Scientist: The target is a bacterial PepSY domain-containing protein: MRTALLSLLCFAATLHADVFTFRRVISDTIGKTFYFGVTGEGLLKTPIWKADADSPPLAPRKADQLATEKFRQLISDAAEWKRERITLEDADDGLHWIYIVRFTYAGISAGLPPFLDVVVLMDGTVVEPKVRENK

The starting binder is a nanobody: QVQLVESGGGLVQAGGSLRLSCAASGFTFSDYLMWWYRQAPGKEREWVAAISPGGSKAWYADSVKGRFTISRDNAKNTVYLQMNSLKPEDTAVYYCNVQLYGAGADGTDYWGQGTQVTVSA

The predicted pose of the binder on its target:
Amino acid sequence: MRTALLSLLCFAATLHADVFTFRRVISDTIGKTFYFGVTGEGLLKTPIWKADADSPPLAPRKADQLATEKFRQLISDAAEWKRERITLEDADDGLHWIYIVRFTYAGISAGLPPFLDVVVLMDGTVVEPKVRENK
Amino acid sequence: QVQLVESGGGLVQAGGSLRLSCAASGFTFSDYLMWWYRQAPGKEREWVAAISPGGSKAWYADSVKGRFTISRDNAKNTVYLQMNSLKPEDTAVYYCNVQLYGAGADGTDYWGQGTQVTVSA
């Protein structure tokens, strides 16, 4: 259970905005951990999903396309992976929602297959992850 | 036509208080988040506060949290910024902002003219 341990430390380096940190940890089998975060201003500037609207501001198919493009940039053997799920998550304000698109290794693995979550905001922004090499 | 008009700025001593107002027109005010930004001389414009369309949730930059309070009156199409415990570092031009989506306002930011706040030591 190494999820969220380092929480990017948020480093508390930003002096002018809250930081919302969405922490996703790739299994140790690929030797890397990806951390996702977005500033409070950045998230709040994205379109809201009103309670009386049937559809979110960004279509799930578009979120999938954007996430897949980023995923291919991050993972060199992307063809051996599959998109497992697309999840909508509330940013704890009932107004701003994000997409979490999970890609899972589809080849043979000894344990739980590795996964990578890619975060897409309602304005189409794909969150740039920070990468840390595992020990 | 979208218009935002700030008022209430002025000169105040450190530790003092000011209340800014922003009168809005040309859009359905109650449908959108409203924002305050500020810009000090020689610095980039920075976010200060935001308030939800209904007024039930508010967000603040760390530098003003606990000292500033954003509010809105949807019957008057007005957003407010109550600034308490003011510091010289709060000296800036304060701007009201809204971002509109759809109907030809495709993620467009609109800004007021700004109101000057000067906090003397």

How does it sit?

Colleague: All structures and changes in binding here are computed, not measured. Numbering runs sequentially along each chain, without an antibody scheme. The binder's Trp35, Tyr37, Trp47 and Trp59 gather around the target's helical Glu41 and Leu44. In CDR3, the third binding loop, Asn97 hydrogen-bonds to target Lys45, and Asp109 forms a salt bridge with it.

Scientist: Binder Trp35 rests on target Leu44 and Lys45, Lys57 on target Asp93, and Asn97 bonds to target Lys45. Is the W35R, K57R, N97W candidate a stronger binder?

Colleague: No, it's predicted to be far weaker, with no reliable pose. Arginine near target Lys45 may be repelled, though any of the substitutions could be responsible.

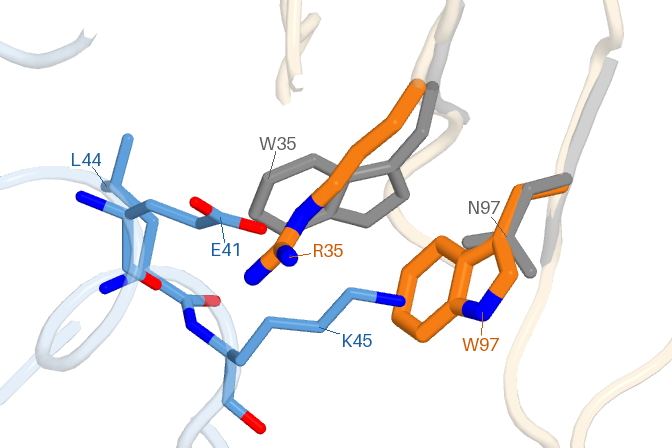
W35R and N97W overlaid on the earlier pose near target Glu41, Leu44 and Lys45, with old side chains gray, new ones orange and target residues blue. Throughout, dashed lines are the polar contacts of just the one model drawn; a bond that most other predictions lack is treated as absent in the text.

Scientist: Ser52, in CDR2, grazes target Leu95. Would S52Y leave the nanobody binding any differently?

Colleague: Yes, much more weakly in the prediction. No convincing pose emerges; perhaps the ring cannot fit these surroundings.

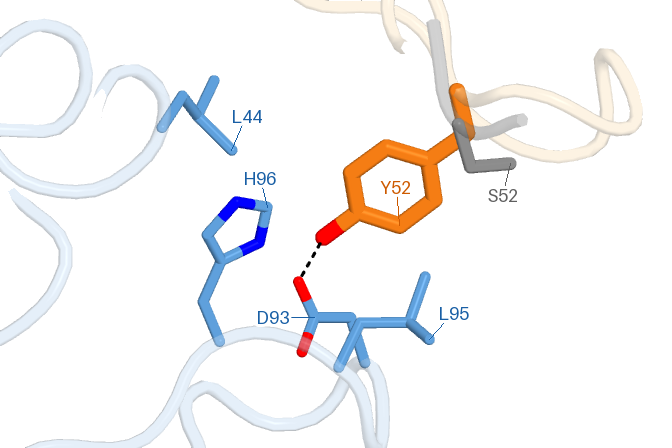
S52Y near target Leu44, Asp93 and Leu95.

Scientist: Neighbouring Pro53 brushes target Ile48 and Leu95. With P53M, would binding suffer?

Colleague: Yes, predicted binding suffers badly, and the placement is uncertain. Losing proline's rigidity may loosen the loop.

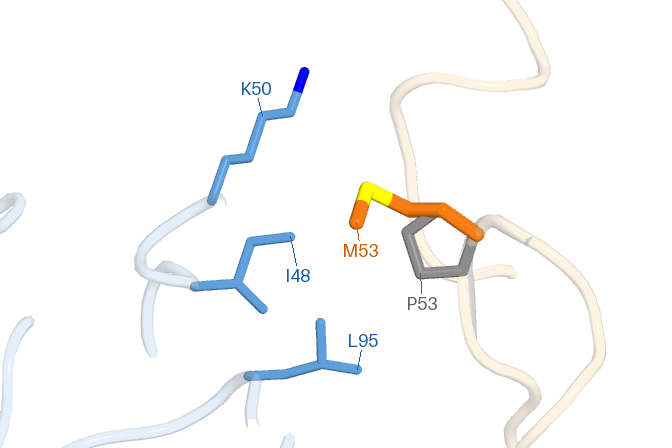
P53M overlaid on the earlier pose near target Ile48 and Leu95.

Scientist: Leu33, in CDR1, lies against target His96. Say whether L33N raises binding.

Colleague: It doesn't; it sharply lowers computed binding, leaving no dependable pose. A polar amide probably replaces leucine's hydrophobic packing poorly.

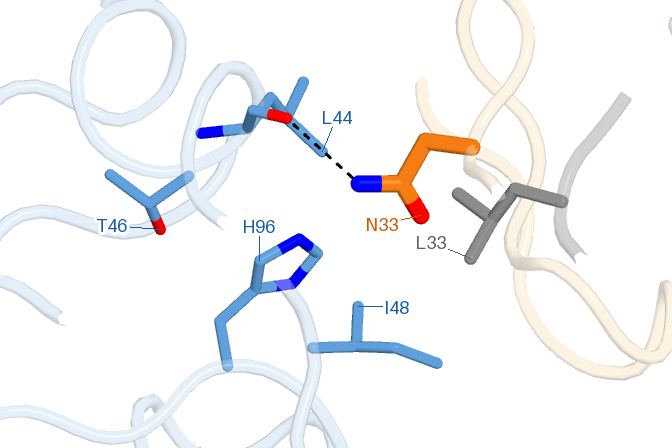
L33N near target Leu44 and His96.

Scientist: Binder Ser52 and Gln99 only skim target Leu95 and Lys45 respectively, and Ala105 has no lasting contact. Is the S52Y, Q99R, A105P candidate stronger?

Colleague: Yes, it's predicted stronger and becomes the running best. Tyr52 meets target Leu44 and hydrogen-bonds to target Asp93, which binder Trp59 releases. Arg99 bonds to target Lys45's backbone despite their like charges, and Pro105 settles against target Leu58 and Asp123. Since S52Y alone hurts, the tyrosine apparently depends on one or both companions.

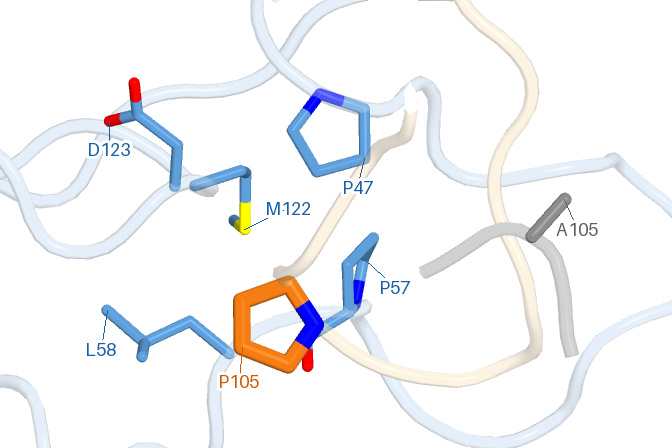
A105P near target Leu58 and Asp123, with the old binder overlaid on the new pose.

Scientist: Binder Asn97, Arg99 and Tyr101 all hydrogen-bond to target Lys45, and Tyr101 covers target Thr46 and Pro47. Would N97T, R99G and Y101R change binding?

Colleague: Yes, it's modelled as far weaker, without a credible pose. Replacing these lysine partners together likely dismantles an anchor.

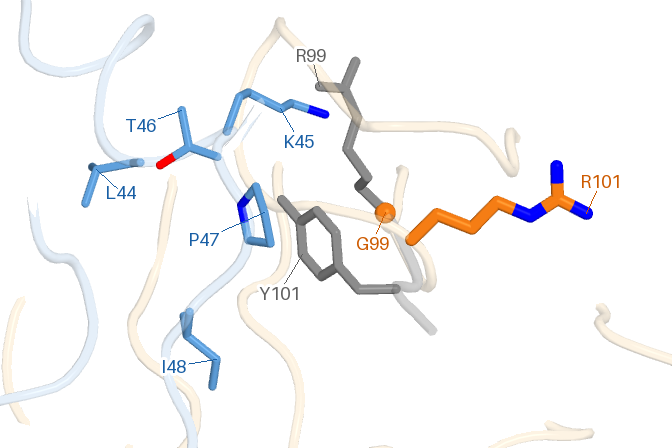
Y101R and R99G overlaid on the earlier pose near target Lys45 and Pro47.

Scientist: Binder Pro53 grazes target Leu95, while Trp59 contacts target Val19 and Leu44. If P53M and W59I were made, would binding suffer?

Colleague: No, predicted binding actually improves, so both carry forward. Met53 reaches target Ile48 and Leu95, and Ile59 keeps target Leu44, though binder Leu33 leaves target His96. Better hydrophobic fit is plausible, but P53M alone hurts the starting design, so context seems to matter.

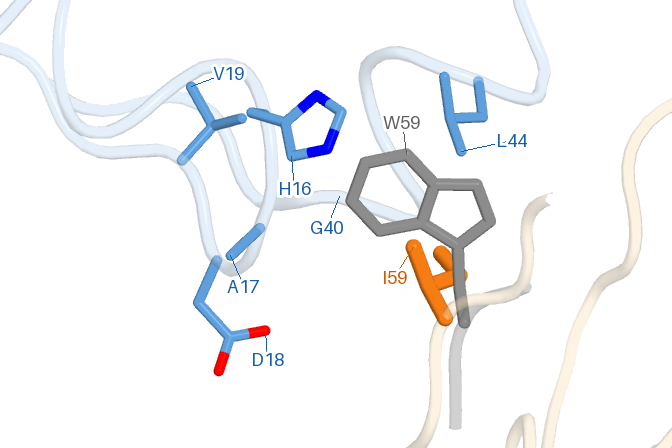
W59I near target Val19 and Leu44.

Scientist: Binder Tyr52 now touches target Leu44 and Leu95 and bonds to target Asp93, which binder Lys57 scarcely reaches. Say whether Y52N with K57E raises binding.

Colleague: It doesn't; computed binding plunges, and the pose is unresolved. Asparagine may leave a gap, and glutamate may repel the aspartate.

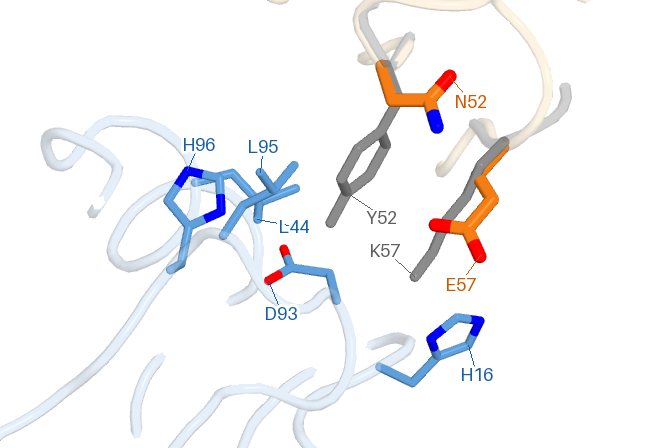
Y52N and K57E overlaid on the earlier pose near target Asp93 and Leu95.

Scientist: Besides that tyrosine, binder Ile59 contacts target Leu44, and Gly104 brushes target Pro47 and Pro57. Is the Y52I, I59Y, G104M candidate stronger?

Colleague: No, it's expected to be much weaker. The pose shifts, and neither Ile52 nor Met104 holds a contact. Tyr59 keeps target Leu44 and bonds to target Asp93, apparently without compensating.

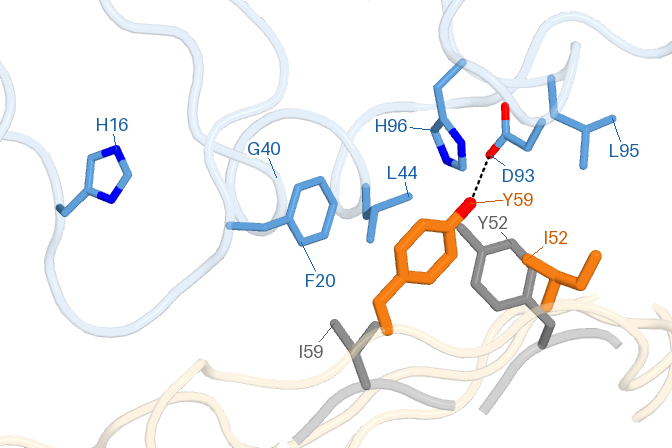
I59Y and Y52I near target Leu44, Asp93 and Leu95.

Scientist: Binder Tyr101 bonds to target Lys45's backbone and covers target Thr46 and Pro47. Would Y101W bind any differently from the running best?

Colleague: No, essentially no differently in the prediction, so tyrosine stays. Trp101 lies against all three residues without the hydrogen bond; its broader ring may offset that loss.

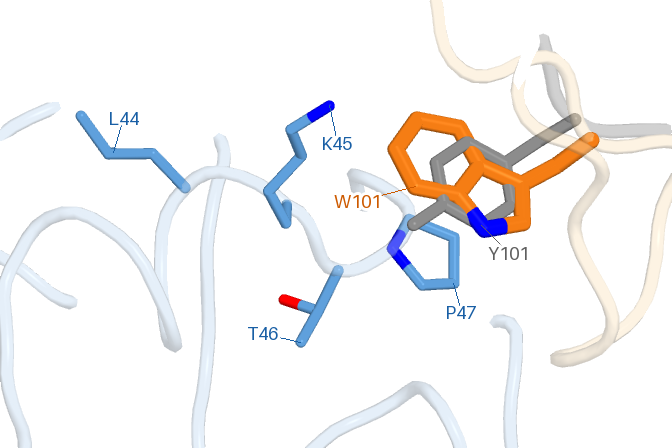
Y101W near target Lys45, Thr46 and Pro47.

Scientist: Binder Ile59 touches target Leu44, and Arg99 bonds to target Lys45's backbone. With I59W and R99V, would binding suffer?

Colleague: Yes, modelled binding suffers greatly. Trp59 meets target Phe20 and Leu44, but binder Tyr52 loses that leucine, suggesting crowding. Val99 touches the lysine without bonding to it.

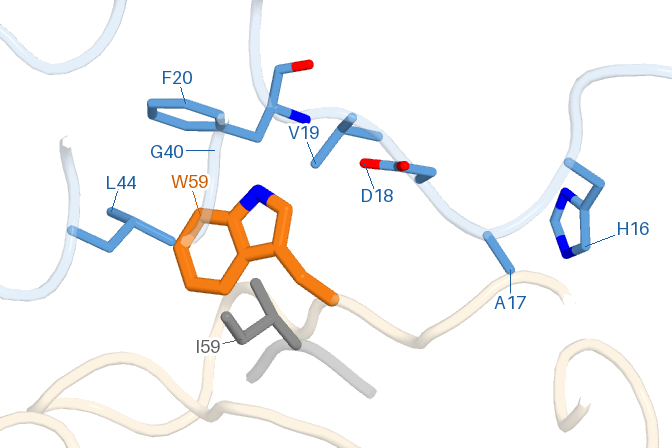
I59W near target Phe20 and Leu44.

Scientist: Back to binder Asn97, Arg99 and Tyr101, the partners of target Lys45. Say whether N97D, R99M and Y101F raise binding.

Colleague: They don't; predicted binding falls steeply, with no trustworthy pose. Aspartate could attract lysine, but the other two side chains give up hydrogen bonding, which may matter more.

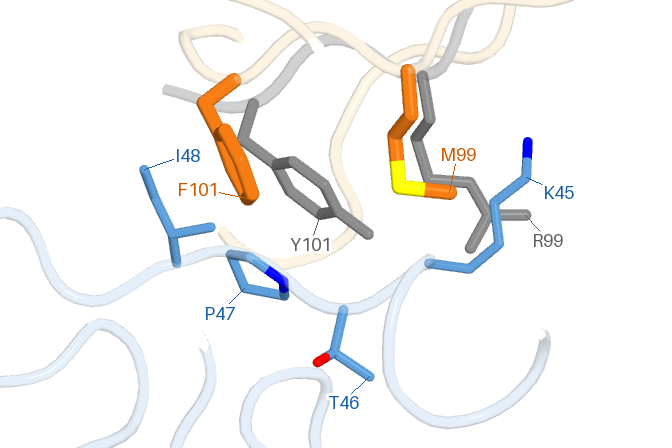
Y101F and R99M overlaid on the earlier pose near target Lys45 and Thr46.

Scientist: Binder Tyr52 spans target Leu44, Asp93 and Leu95, while binder Asp106 has no stable contact. Is the Y52N, D106G candidate stronger?

Colleague: No, it's computed to be far weaker and cannot be placed reliably. Losing the ring is a likely cause, though glycine could also loosen CDR3.

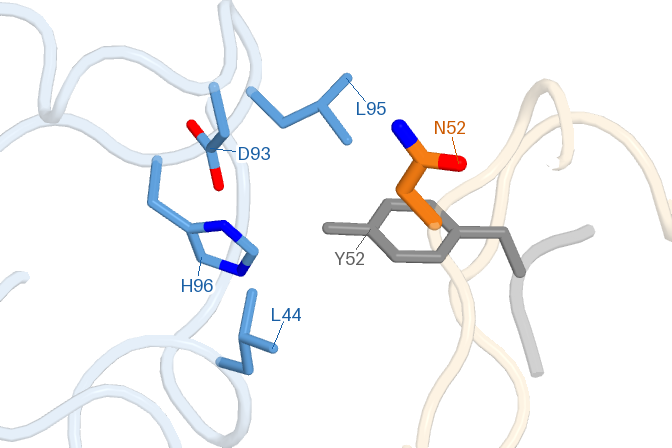
Y52N near target Leu44, Asp93 and Leu95.

Scientist: Binder Leu33 now touches target Leu44, Tyr101 lines the target's Lys45 loop, and Ala103 skims target Pro57. Would L33F, Y101S and A103Y change binding?

Colleague: Yes, it's predicted to weaken greatly, with no settled pose. Serine may be too small to cover the loop, or the added rings may clash.

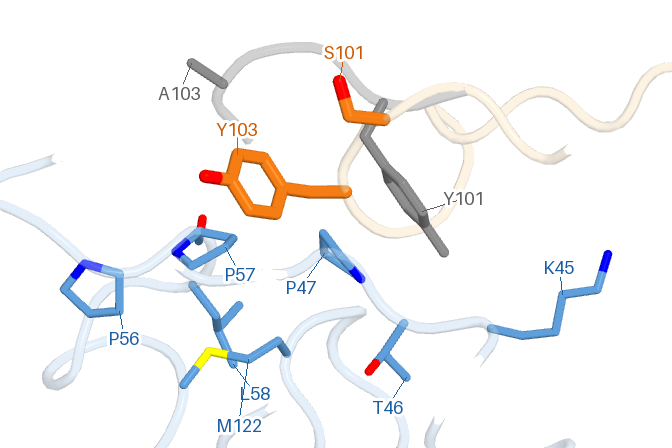
A103Y and Y101S overlaid on the earlier pose near target Pro47 and Pro57.

Scientist: Binder Tyr101 still engages target Lys45, Thr46 and Pro47. If Y101L alone were made, would binding suffer?

Colleague: Yes, computed binding suffers. Leu101 retains only target Pro47. Since tryptophan is tolerated, aromatic coverage probably matters more than the hydrogen bond.

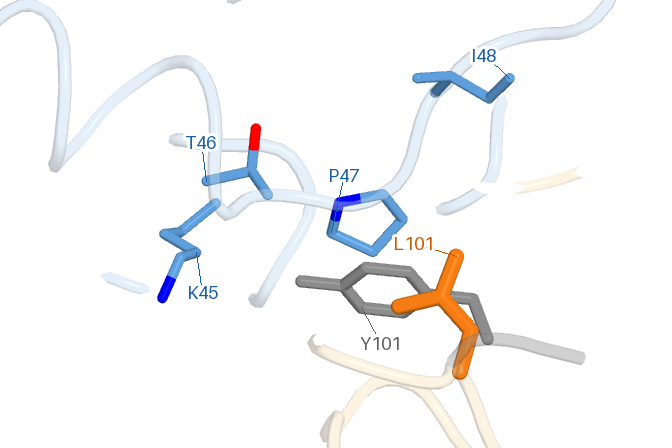
Y101L near target Lys45, Thr46 and Pro47.

Scientist: Binder Arg99 lies against target Lys45 and bonds to its backbone. Say whether R99Y raises binding.

Colleague: It does in the prediction, giving a new running best. Tyr99 rests on target Lys45 and Thr46, and binder Tyr37 gains a hydrogen bond to that lysine. Binder Tyr101 trades its backbone bond and target Thr46 for target Ile48, while Pro105 adds target Pro57. The ring plausibly supplies packing without arginine's charge repulsion.

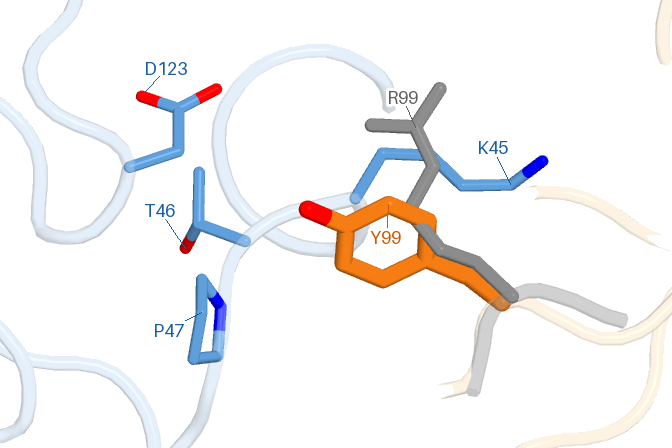
R99Y near target Lys45 and Thr46.

Scientist: Binder Trp35 covers target Glu41, Leu44 and Lys45, and Tyr99 meets target Lys45 and Thr46. Is the W35Y, Y99W candidate stronger?

Colleague: No, it's modelled as much weaker, lacking a clear pose. Both positions stay aromatic, so size or shape probably matters at one or both.

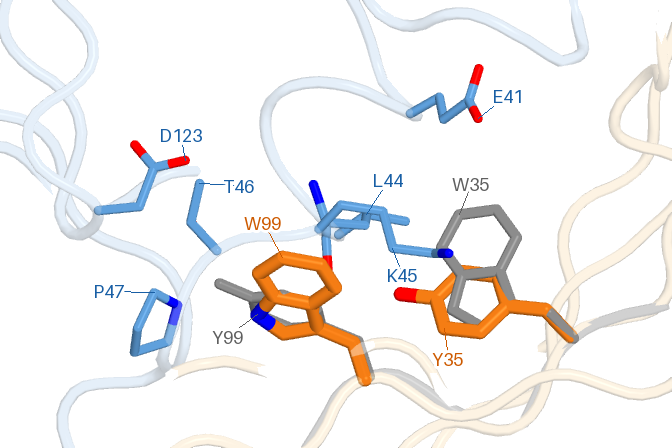
Y99W and W35Y overlaid on the earlier pose near target Leu44, Lys45 and Thr46.

Scientist: Binder Pro105 sits against target Pro57, Leu58 and Asp123. Would P105G bind any differently?

Colleague: Yes, far more weakly by prediction. Gly105 merely brushes target Pro47 and Asp123, while binder Met53 loses target Leu95 and Tyr99 loses target Thr46. Proline likely provides both packing and loop stiffness.

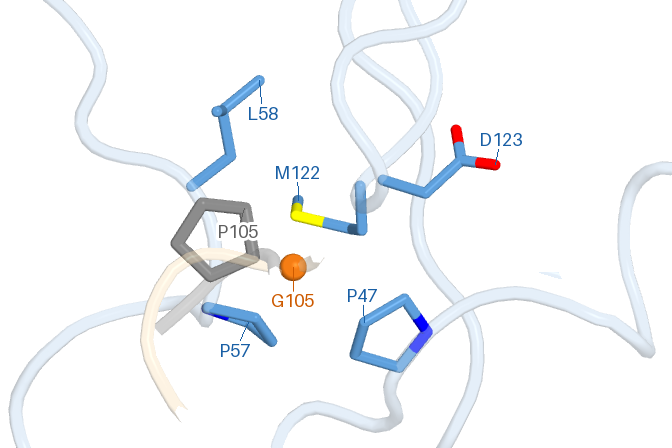
P105G near target Pro57, Leu58 and Asp123.

Scientist: Which design is best overall?

Colleague: The one carrying S52Y, P53M, W59I, Q99Y and A105P relative to the start. It is predicted to bind far better, with a confidently modelled interface: QVQLVESGGGLVQAGGSLRLSCAASGFTFSDYLMWWYRQAPGKEREWVAAIYMGGSKAIYADSVKGRFTISRDNAKNTVYLQMNSLKPEDTAVYYCNVYLYGAGPDGTDYWGQGTQVTVSA

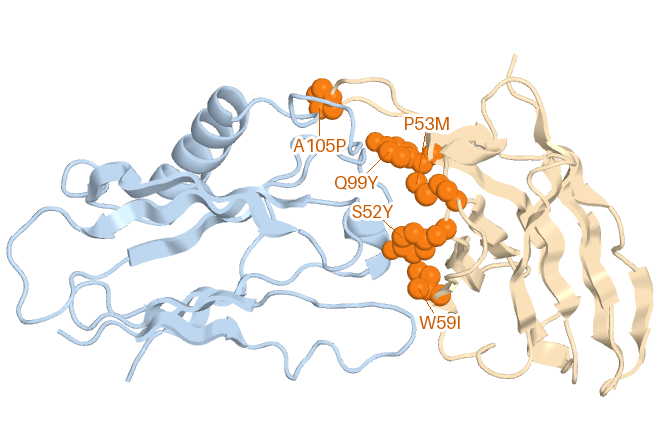
The final complex, with the target pale blue, the binder pale orange and side chains that differ from the start as orange spheres.

Scientist: What does this target want from a binder?

Colleague: The predictions favor surrounding target Lys45 with the binder's aromatic Trp35, Tyr37 and Tyr99 and polar Asn97 and Asp109. Target Leu44, Ile48 and Leu95 suit hydrophobic partners, supplied by binder Leu33, Met53, Ile59 and Tyr52, which also bonds to target Asp93. In CDR3, they favor a large aromatic at 101 and proline at 105.

They argue against positive charge beside target Lys45, asparagine at binder position 33, and shrinking the side chains at 101 or 105, and probably 52. Binder Tyr52 and Met53 are favored only in combination with other substitutions, so a residue that lowers predicted binding alone can still belong in a better design.